Side chain by side chain: a minibinder against an SLT domain

A phenylalanine sits on a loop of the target, a transglycosylase SLT domain-containing protein from Gammaproteobacteria, just ahead of a short strand. A 73-residue minibinder gathers side chains around that aromatic ring and lays its own first strand beside the target's. Every structure and every effect on binding described here is computed, not measured.

The target sequence: MSSDQPDPELRQALLSAVSESESFNDKFHAEVWLMDMSNRLQRYRKMKDNEVRLDLLRMVHQEATKAGLQPELVLSVIQVESAFDRFALSYVGAQGYMQVMPFWKNEIGRSEDNLMDTRTNLRYGCTILKHYLDREKGNLIRALARYNGSLGKTKYPEKVFKAWDKYWFVGN

The starting binder: MIDLKGITLDELAKELGVTEAELLQMIIDKFNKDGANVDKTVYDPDDNTVTFDYADGTTTIKSFEETAERLLS

The predicted pose of the binder on its target:
């Protein structure tokens, strides 16, 4: 570890994020996880602002936990889908961190929802991934392939697992 | 007449009465109508640029101002 003390700005952002972190079992666990993931996430140019970075991580943990997904899996999907670029848009209309297609607004949400809004995007992406995981009876490889529209192929699930193993995995 | 100097995504979206996502889609649609074959865009609010990923696997980065000028031309 490069430092025992984060800078004052990072420390204050962390305290705020911890105080607003309702998905964690306790504040100590929240602080440890948020600091760890914050350090890993700083390598992305778009994640230089402490408040933006910690807000994203808090929301990822909240929405993943609500959906019964591991937050680190969701971080891996975000990496593969958008490289943490909130305003990513594919030519077919996939939007934001988790590259959610607009037709999902008619399936699980409201037509006025803004899929470039961070919390909204994460809620949709986690809900969709959980839906596919249930449909595939817990088979994560097949659920991830469905998420990407490539059922029967393993290229996308392998990208997600590689990202998870290399960047987001939390050991015992 | 909209002054495009230094304009950001959210500012132009507000001026045009569309969402940010709609504006980015309009940009992709304009570029593809012109034959560019854009696969994906990524807007960077920190440096006010748009990265364009093309179907052939190449990438360019343009200022948002330049991108907005092309959209509205």
């Amino acid at each position: 570890m490069s430092s025992d003390q984060p800078d004052p700005e990072l420390r204050q952002a962390l305290l705020s994020a911890v105080s607003e972190s309702e998905s964690f079992n306790d504040k100590f666990h929240a602080e440890v996880w948020l600091m760890d993931m914050s350090n890993r996430l700083q390598r992305y140019r778009k994640m230089k602002d402490n408040e933006v970075r910690l807000d994203l991580l808090r929301m990822v943990h909240q929405e993943a936990t609500k959906a019964g997904l591991q937050p680190e899996l969701v971080l891996s999907v975000i990496q593969v889908e958008s490289a943490f670029d909130r305003f990513a848009l594919s030519y077919v209309g996939a939007q934001g961190y988790m590259q959610v297609m607009p037709f999902w607004k008619n399936e699980i949400g409201r037509s006025e929802d803004n899929l470039m809004d961070t919390r909204t995007n994460l809620r949709y992406g986690c809900t969709i991934l959980k839906h596919y995981l249930d449909r595939e009876k817990g088979n994560l490889i097949r659920a991830l392939a469905r998420y990407n529209g490539s059922l029967g192929k393993t290229k996308y699930p392998e990208k997600v697992f590689k990202a998870w193993d290399k960047y987001w995995f939390v050991g015992n | 007449m909209i002054d495009l100097k230094g304009i950001t995504l959210d500012e132009l979206a507000k001026e045009l009465g569309v969402t940010e996502a709609e504006l980015l889609q309009m940009i992709i649609d304009k570029f593809n109508k012109d034959g560019a074959n854009v696969d994906k865009t990524v807007y960077d609010p920190d440096d006010n640029t748009v990265t364009f990923d093309y179907a052939d696997g190449t990438t360019t980065i343009k200022s948002f101002e330049e991108t907005a000028e092309r959209l509205l031309s």

The phenylalanine is the target's F87, touched by the binder's L9, E20, Y43 and P45. The binder's second helix covers target residues L89, Y91 and M116. Each round makes one mutation in the parent sequence, the best binder so far.

Round 1 changes I to L at position 28, and predicted affinity is lower. From the second helix, the isoleucine rests against the target's L89 and Y91; with leucine, the binder has no reliable placement. The two are the same size, so branching may matter here.

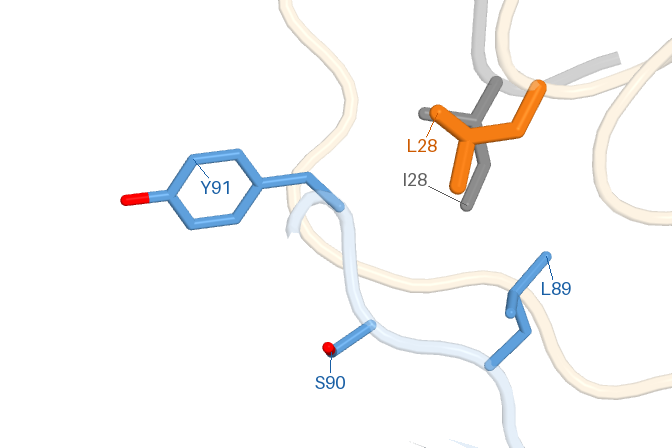
I to L at position 28, with the old side chain gray, the new one orange and target residues L89, S90 and Y91 blue. Throughout, dashed lines are the polar contacts of just the one model drawn; only those that persist from model to model count as bonds in the text.

In round 2, V to Y at position 38 is predicted to be harmful. This loop valine only grazes the target's Y91, and the mutant's position is uncertain, so the contacts do not explain the loss.

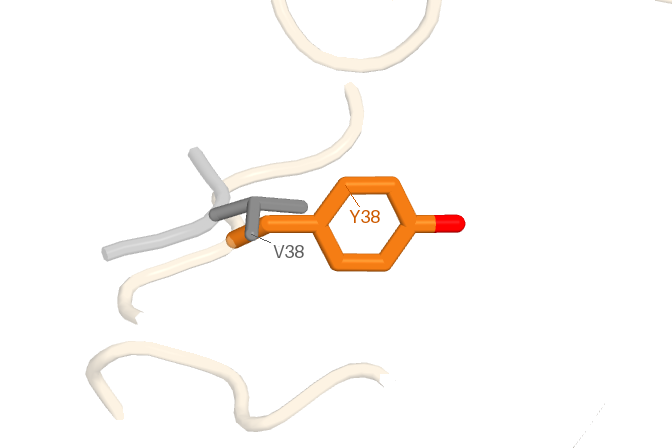
V to Y at position 38, with no target residue near enough to draw.

Round 3 tries K to G at position 40, and predicted affinity is much lower. The lysine, on the first strand, hydrogen bonds to the backbone of the target's E81 and lies against its S90. No convincing complex emerges with glycine, which removes the side chain and may loosen the strand.

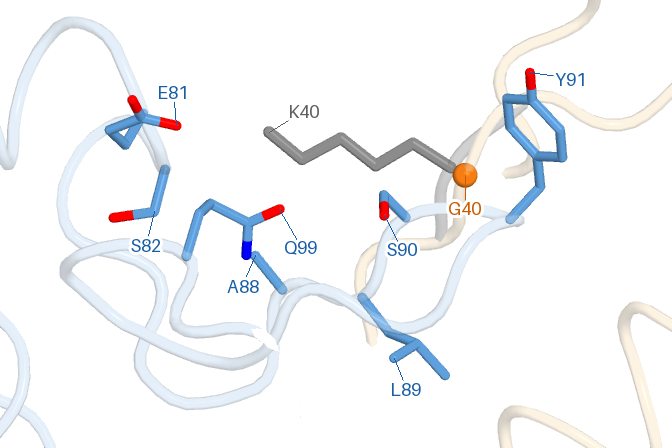
K to G at position 40, near target residues including E81 and S90.

D to N at position 46, in round 4, is predicted to be very harmful. The loop aspartate just brushes the target's R45 and K46, and the asparagine version cannot be placed with confidence. Its negative charge may have attracted those positive residues even without close contact.

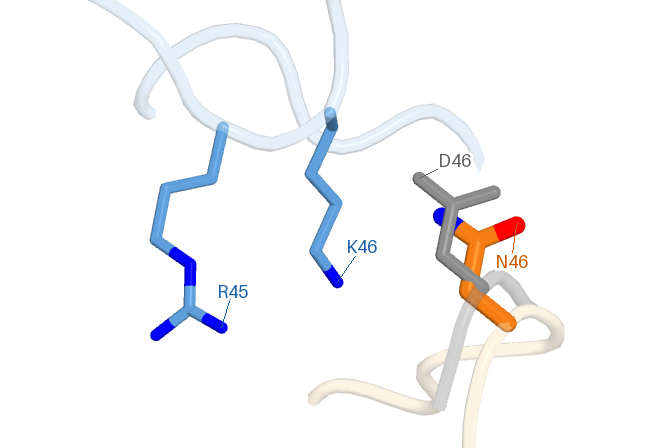
D to N at position 46, beside target R45 and K46.

Round 5 makes K to Q at position 40, and predicted affinity is about the same. Glutamine gives up the bond to target E81, keeps S90 and touches L89, while the binder's L24 loses its hold on L89. Set beside glycine, this suggests that a substantial side chain matters more than the charge. The parent sequence keeps lysine.

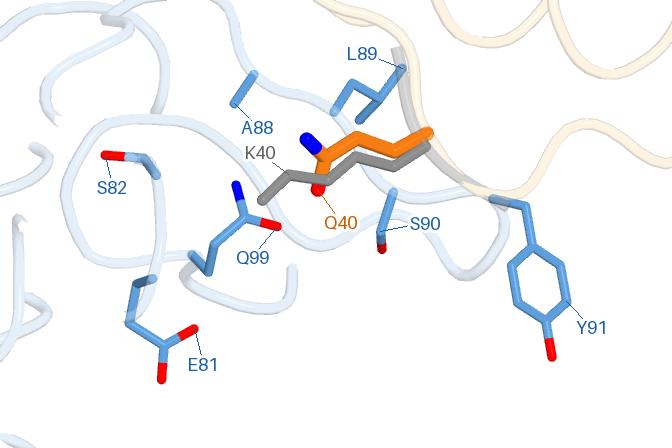
K to Q at position 40, near target residues including E81, L89 and S90.

With T to V at position 41 in round 6, predicted affinity is much higher. Both residues make a backbone hydrogen bond with the target's L89, but further along the strand the binder's Y43 gains one with target F87. Valine replaces threonine's hydroxyl with a methyl while keeping the branched shape that suits strands, which may help the pairing extend. The mutation joins the parent sequence.

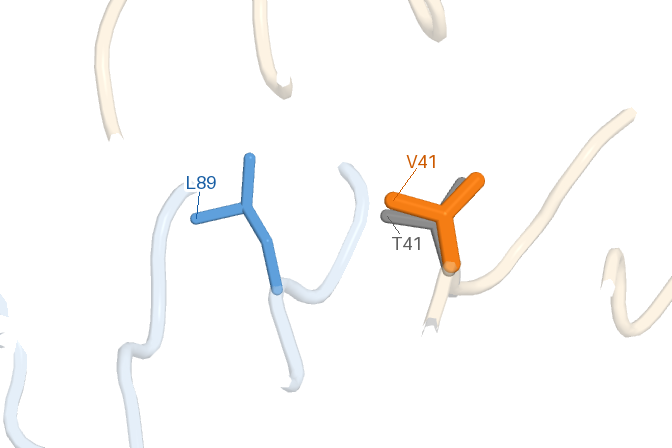
T to V at position 41, beside target L89.

Round 7, E to R at position 20, is predicted to be strongly harmful. The glutamate reaches from the second helix to the target's F87, whereas arginine leaves the binding arrangement unresolved. The reversed charge could be unwelcome near the target's R86.

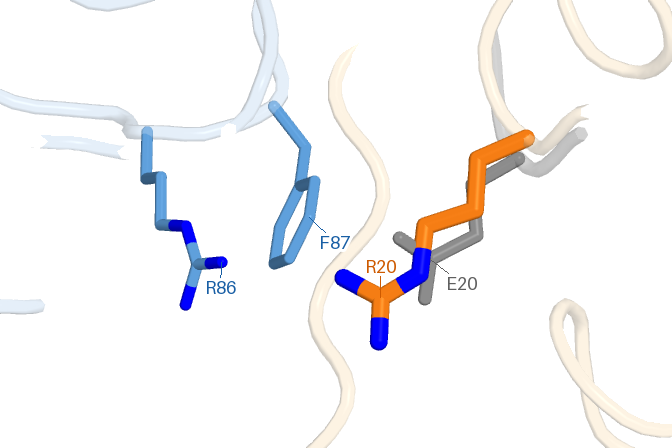
E to R at position 20, with target R86 and F87.

Round 8 changes D to T at position 44, and predicted affinity is higher. This strand aspartate formed a salt bridge with the target's R45 at the start, but in the current parent sequence it only leans on target K46. Threonine makes no lasting contact, so the gain may instead reflect its preference for strands. It is carried forward.

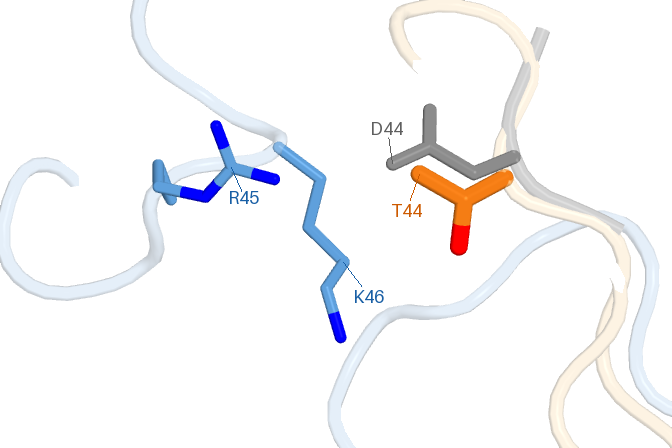
D to T at position 44, with target R45 and K46.

In round 9, Y to I at position 43 sends predicted affinity far lower. The tyrosine both lies against the target's F87 and pairs with its backbone, and the mutant has no dependable fit. A shorter, branched side chain probably cannot replace the meeting of aromatic rings.

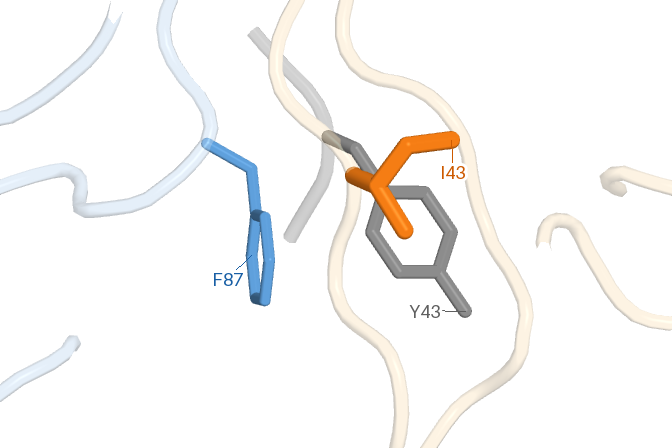
Y to I at position 43, beside target F87.

D to I at position 39, in round 10, is predicted to be helpful. In the parent sequence, the aspartate meets the target's Y91 only through a backbone hydrogen bond. Isoleucine keeps that bond and also nestles against Y91, whose ring plausibly prefers a hydrophobic neighbour. The parent sequence now carries I39, V41 and T44.

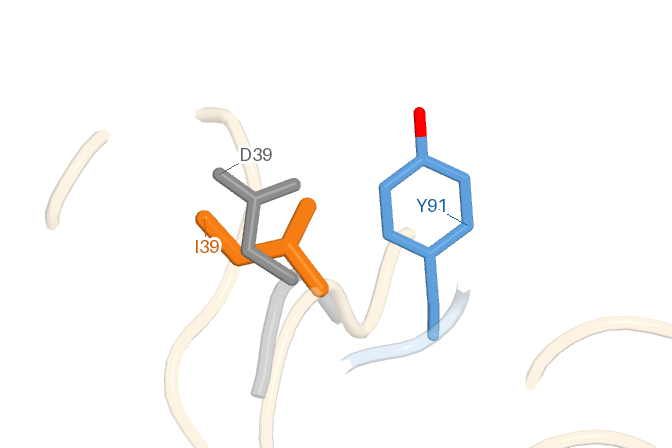
D to I at position 39, beside target Y91.

Round 11 tests D to T at position 47, which is predicted to be harmless. This loop aspartate's starting salt bridge to target R45 is already gone, and threonine finds no steady partner either. With nothing gained, aspartate stays.

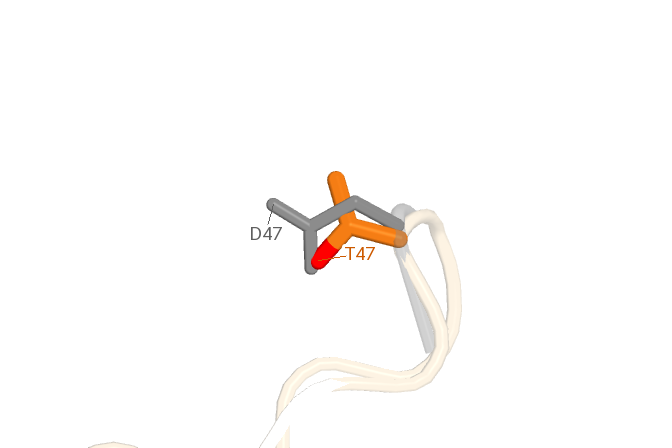
D to T at position 47, with no target residue in drawing range.

In round 12, I to L at position 39 leaves predicted affinity essentially unchanged. Leucine makes the same backbone bond and packing contact with the target's Y91, suggesting that either hydrophobic shape serves. Isoleucine is retained.

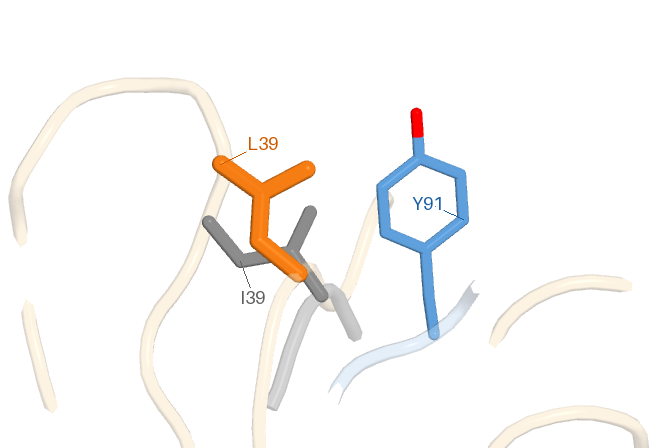
I to L at position 39, beside target Y91.

Round 13 makes A to Y at position 21, and predicted affinity is much lower. The alanine, on the second helix, sits against the target's M116; tyrosine touches its L89 and Q95 instead. The binder's Q25 loses contact with target L89, although binder T44 picks up target K46. The large ring seems to disturb a close fit.

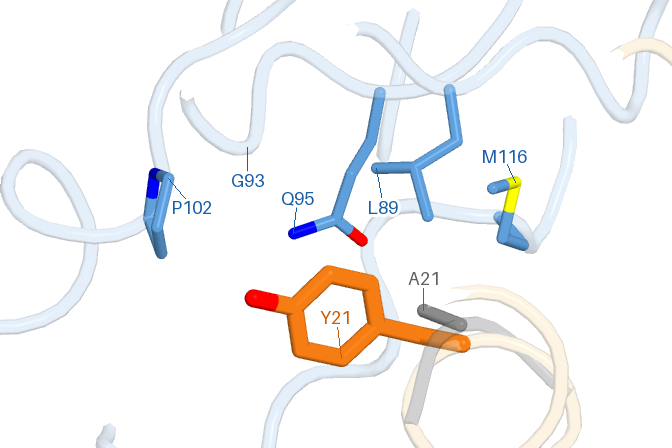
A to Y at position 21, among target residues including L89, Q95 and M116.

L to W at position 24, in round 14, is predicted to be very harmful. The leucine, a helical turn further on, presses against the target's L89. Tryptophan yields no trustworthy complex, perhaps because it is too bulky for the space.

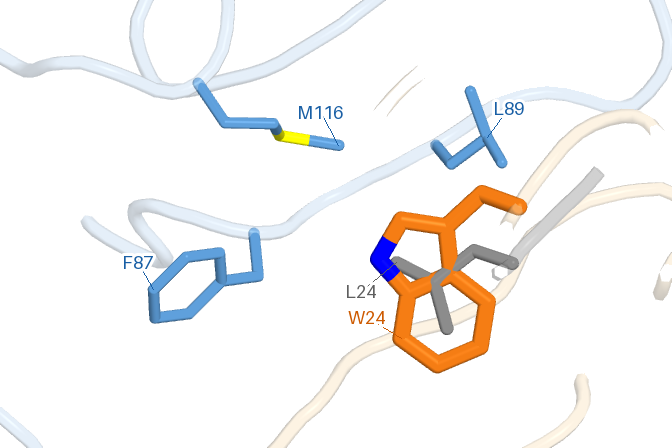
L to W at position 24, with target F87, L89 and M116.

Round 15 tries A to L at position 21, and predicted affinity is far lower. Where alanine met the target's M116, leucine leaves the binder without a clear placement. Both aromatic and aliphatic replacements fare badly, which points to a shortage of room.

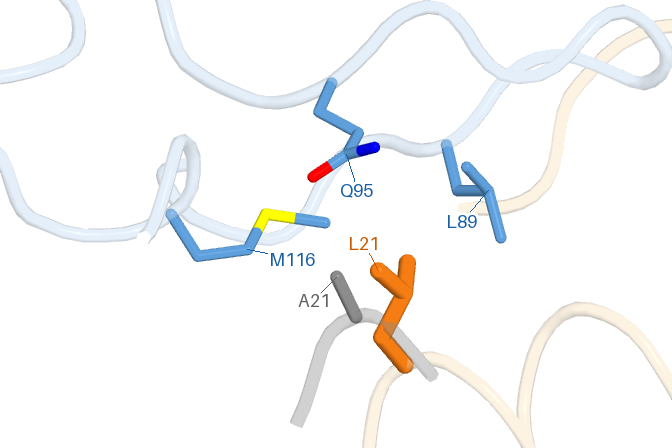
A to L at position 21, with target L89, Q95 and M116.

In round 16, V to S at position 42 is predicted to be harmful. Serine keeps this strand valine's contacts with the target's D85 and A88 and adds a hydrogen bond to D85, while the binder's T44 now touches and hydrogen bonds to target K46. However, the backbone bond between binder Y43 and target F87 disappears. Serine favours strands less than valine, and the lost pairing may outweigh the new bonds.

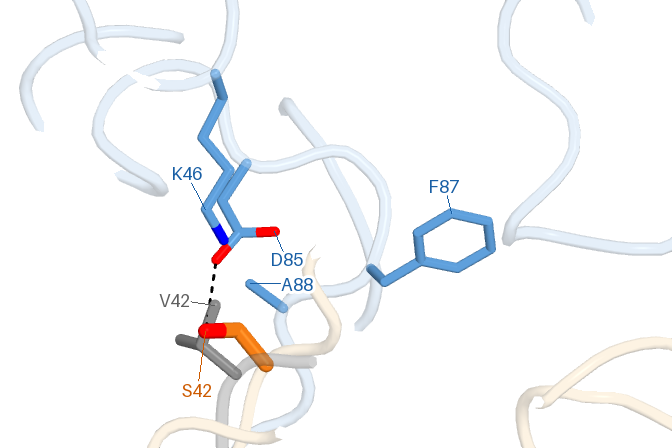
V to S at position 42, with target K46, D85, F87 and A88.

Round 17 changes Y to M at position 43, and predicted affinity is much lower. Tyrosine's packing and backbone bond with the target's F87 give way to an uncertain arrangement. Flexible methionine falls short as branched isoleucine did, so hydrophobicity alone appears insufficient.

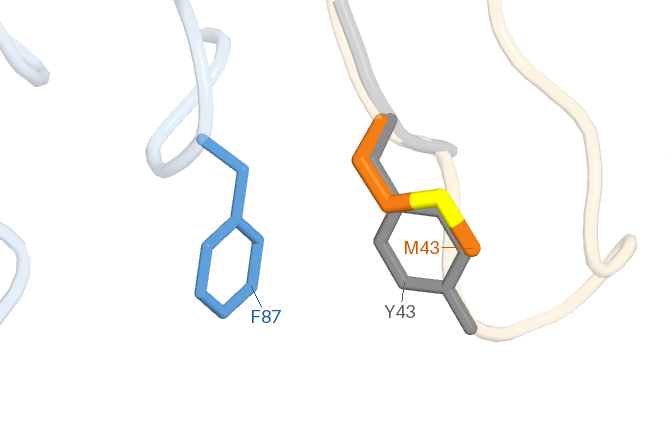
Y to M at position 43, beside target F87.

The best design is the one from round 10, combining D to I at position 39, T to V at position 41 and D to T at position 44. Its predicted affinity is much higher than the starting binder's, and its interface is modelled with confidence.

Its sequence: MIDLKGITLDELAKELGVTEAELLQMIIDKFNKDGANVIKVVYTPDDNTVTFDYADGTTTIKSFEETAERLLS

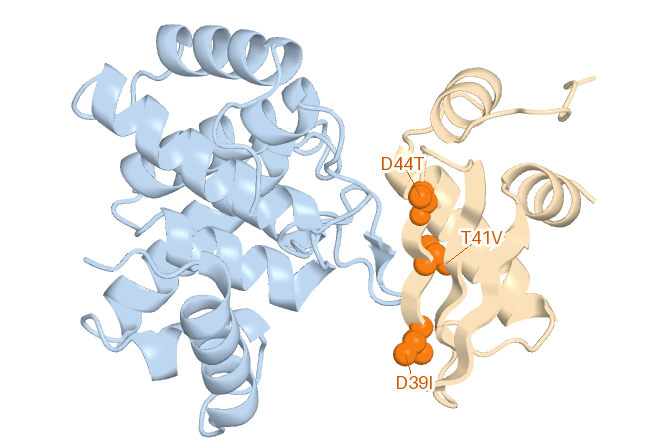
The final complex, with the target pale blue, the binder pale orange and side chains that differ from the start as orange spheres.

The predictions favour a binder whose strand pairs with the target's backbone, with binder positions 39, 41 and 43 bonded to target Y91, L89 and F87 respectively. Along that strand they prefer isoleucine or leucine at 39, a long polar side chain such as lysine or glutamine at 40, valine at 41 and 42, tyrosine at 43 and threonine over aspartate at 44. On the binder's second helix they favour glutamate at 20 beside target F87, a small alanine at 21 against target M116, and leucine at 24 and isoleucine at 28 over target L89.

They disfavour glycine at binder position 40, serine at 42, losing the ring at 43, leucine at 28 and added bulk at 21, 24 or 38. Reversing the negative charge at 20 or neutralising it at 46 is also predicted to be very harmful, and both positions lie near positive residues of the target.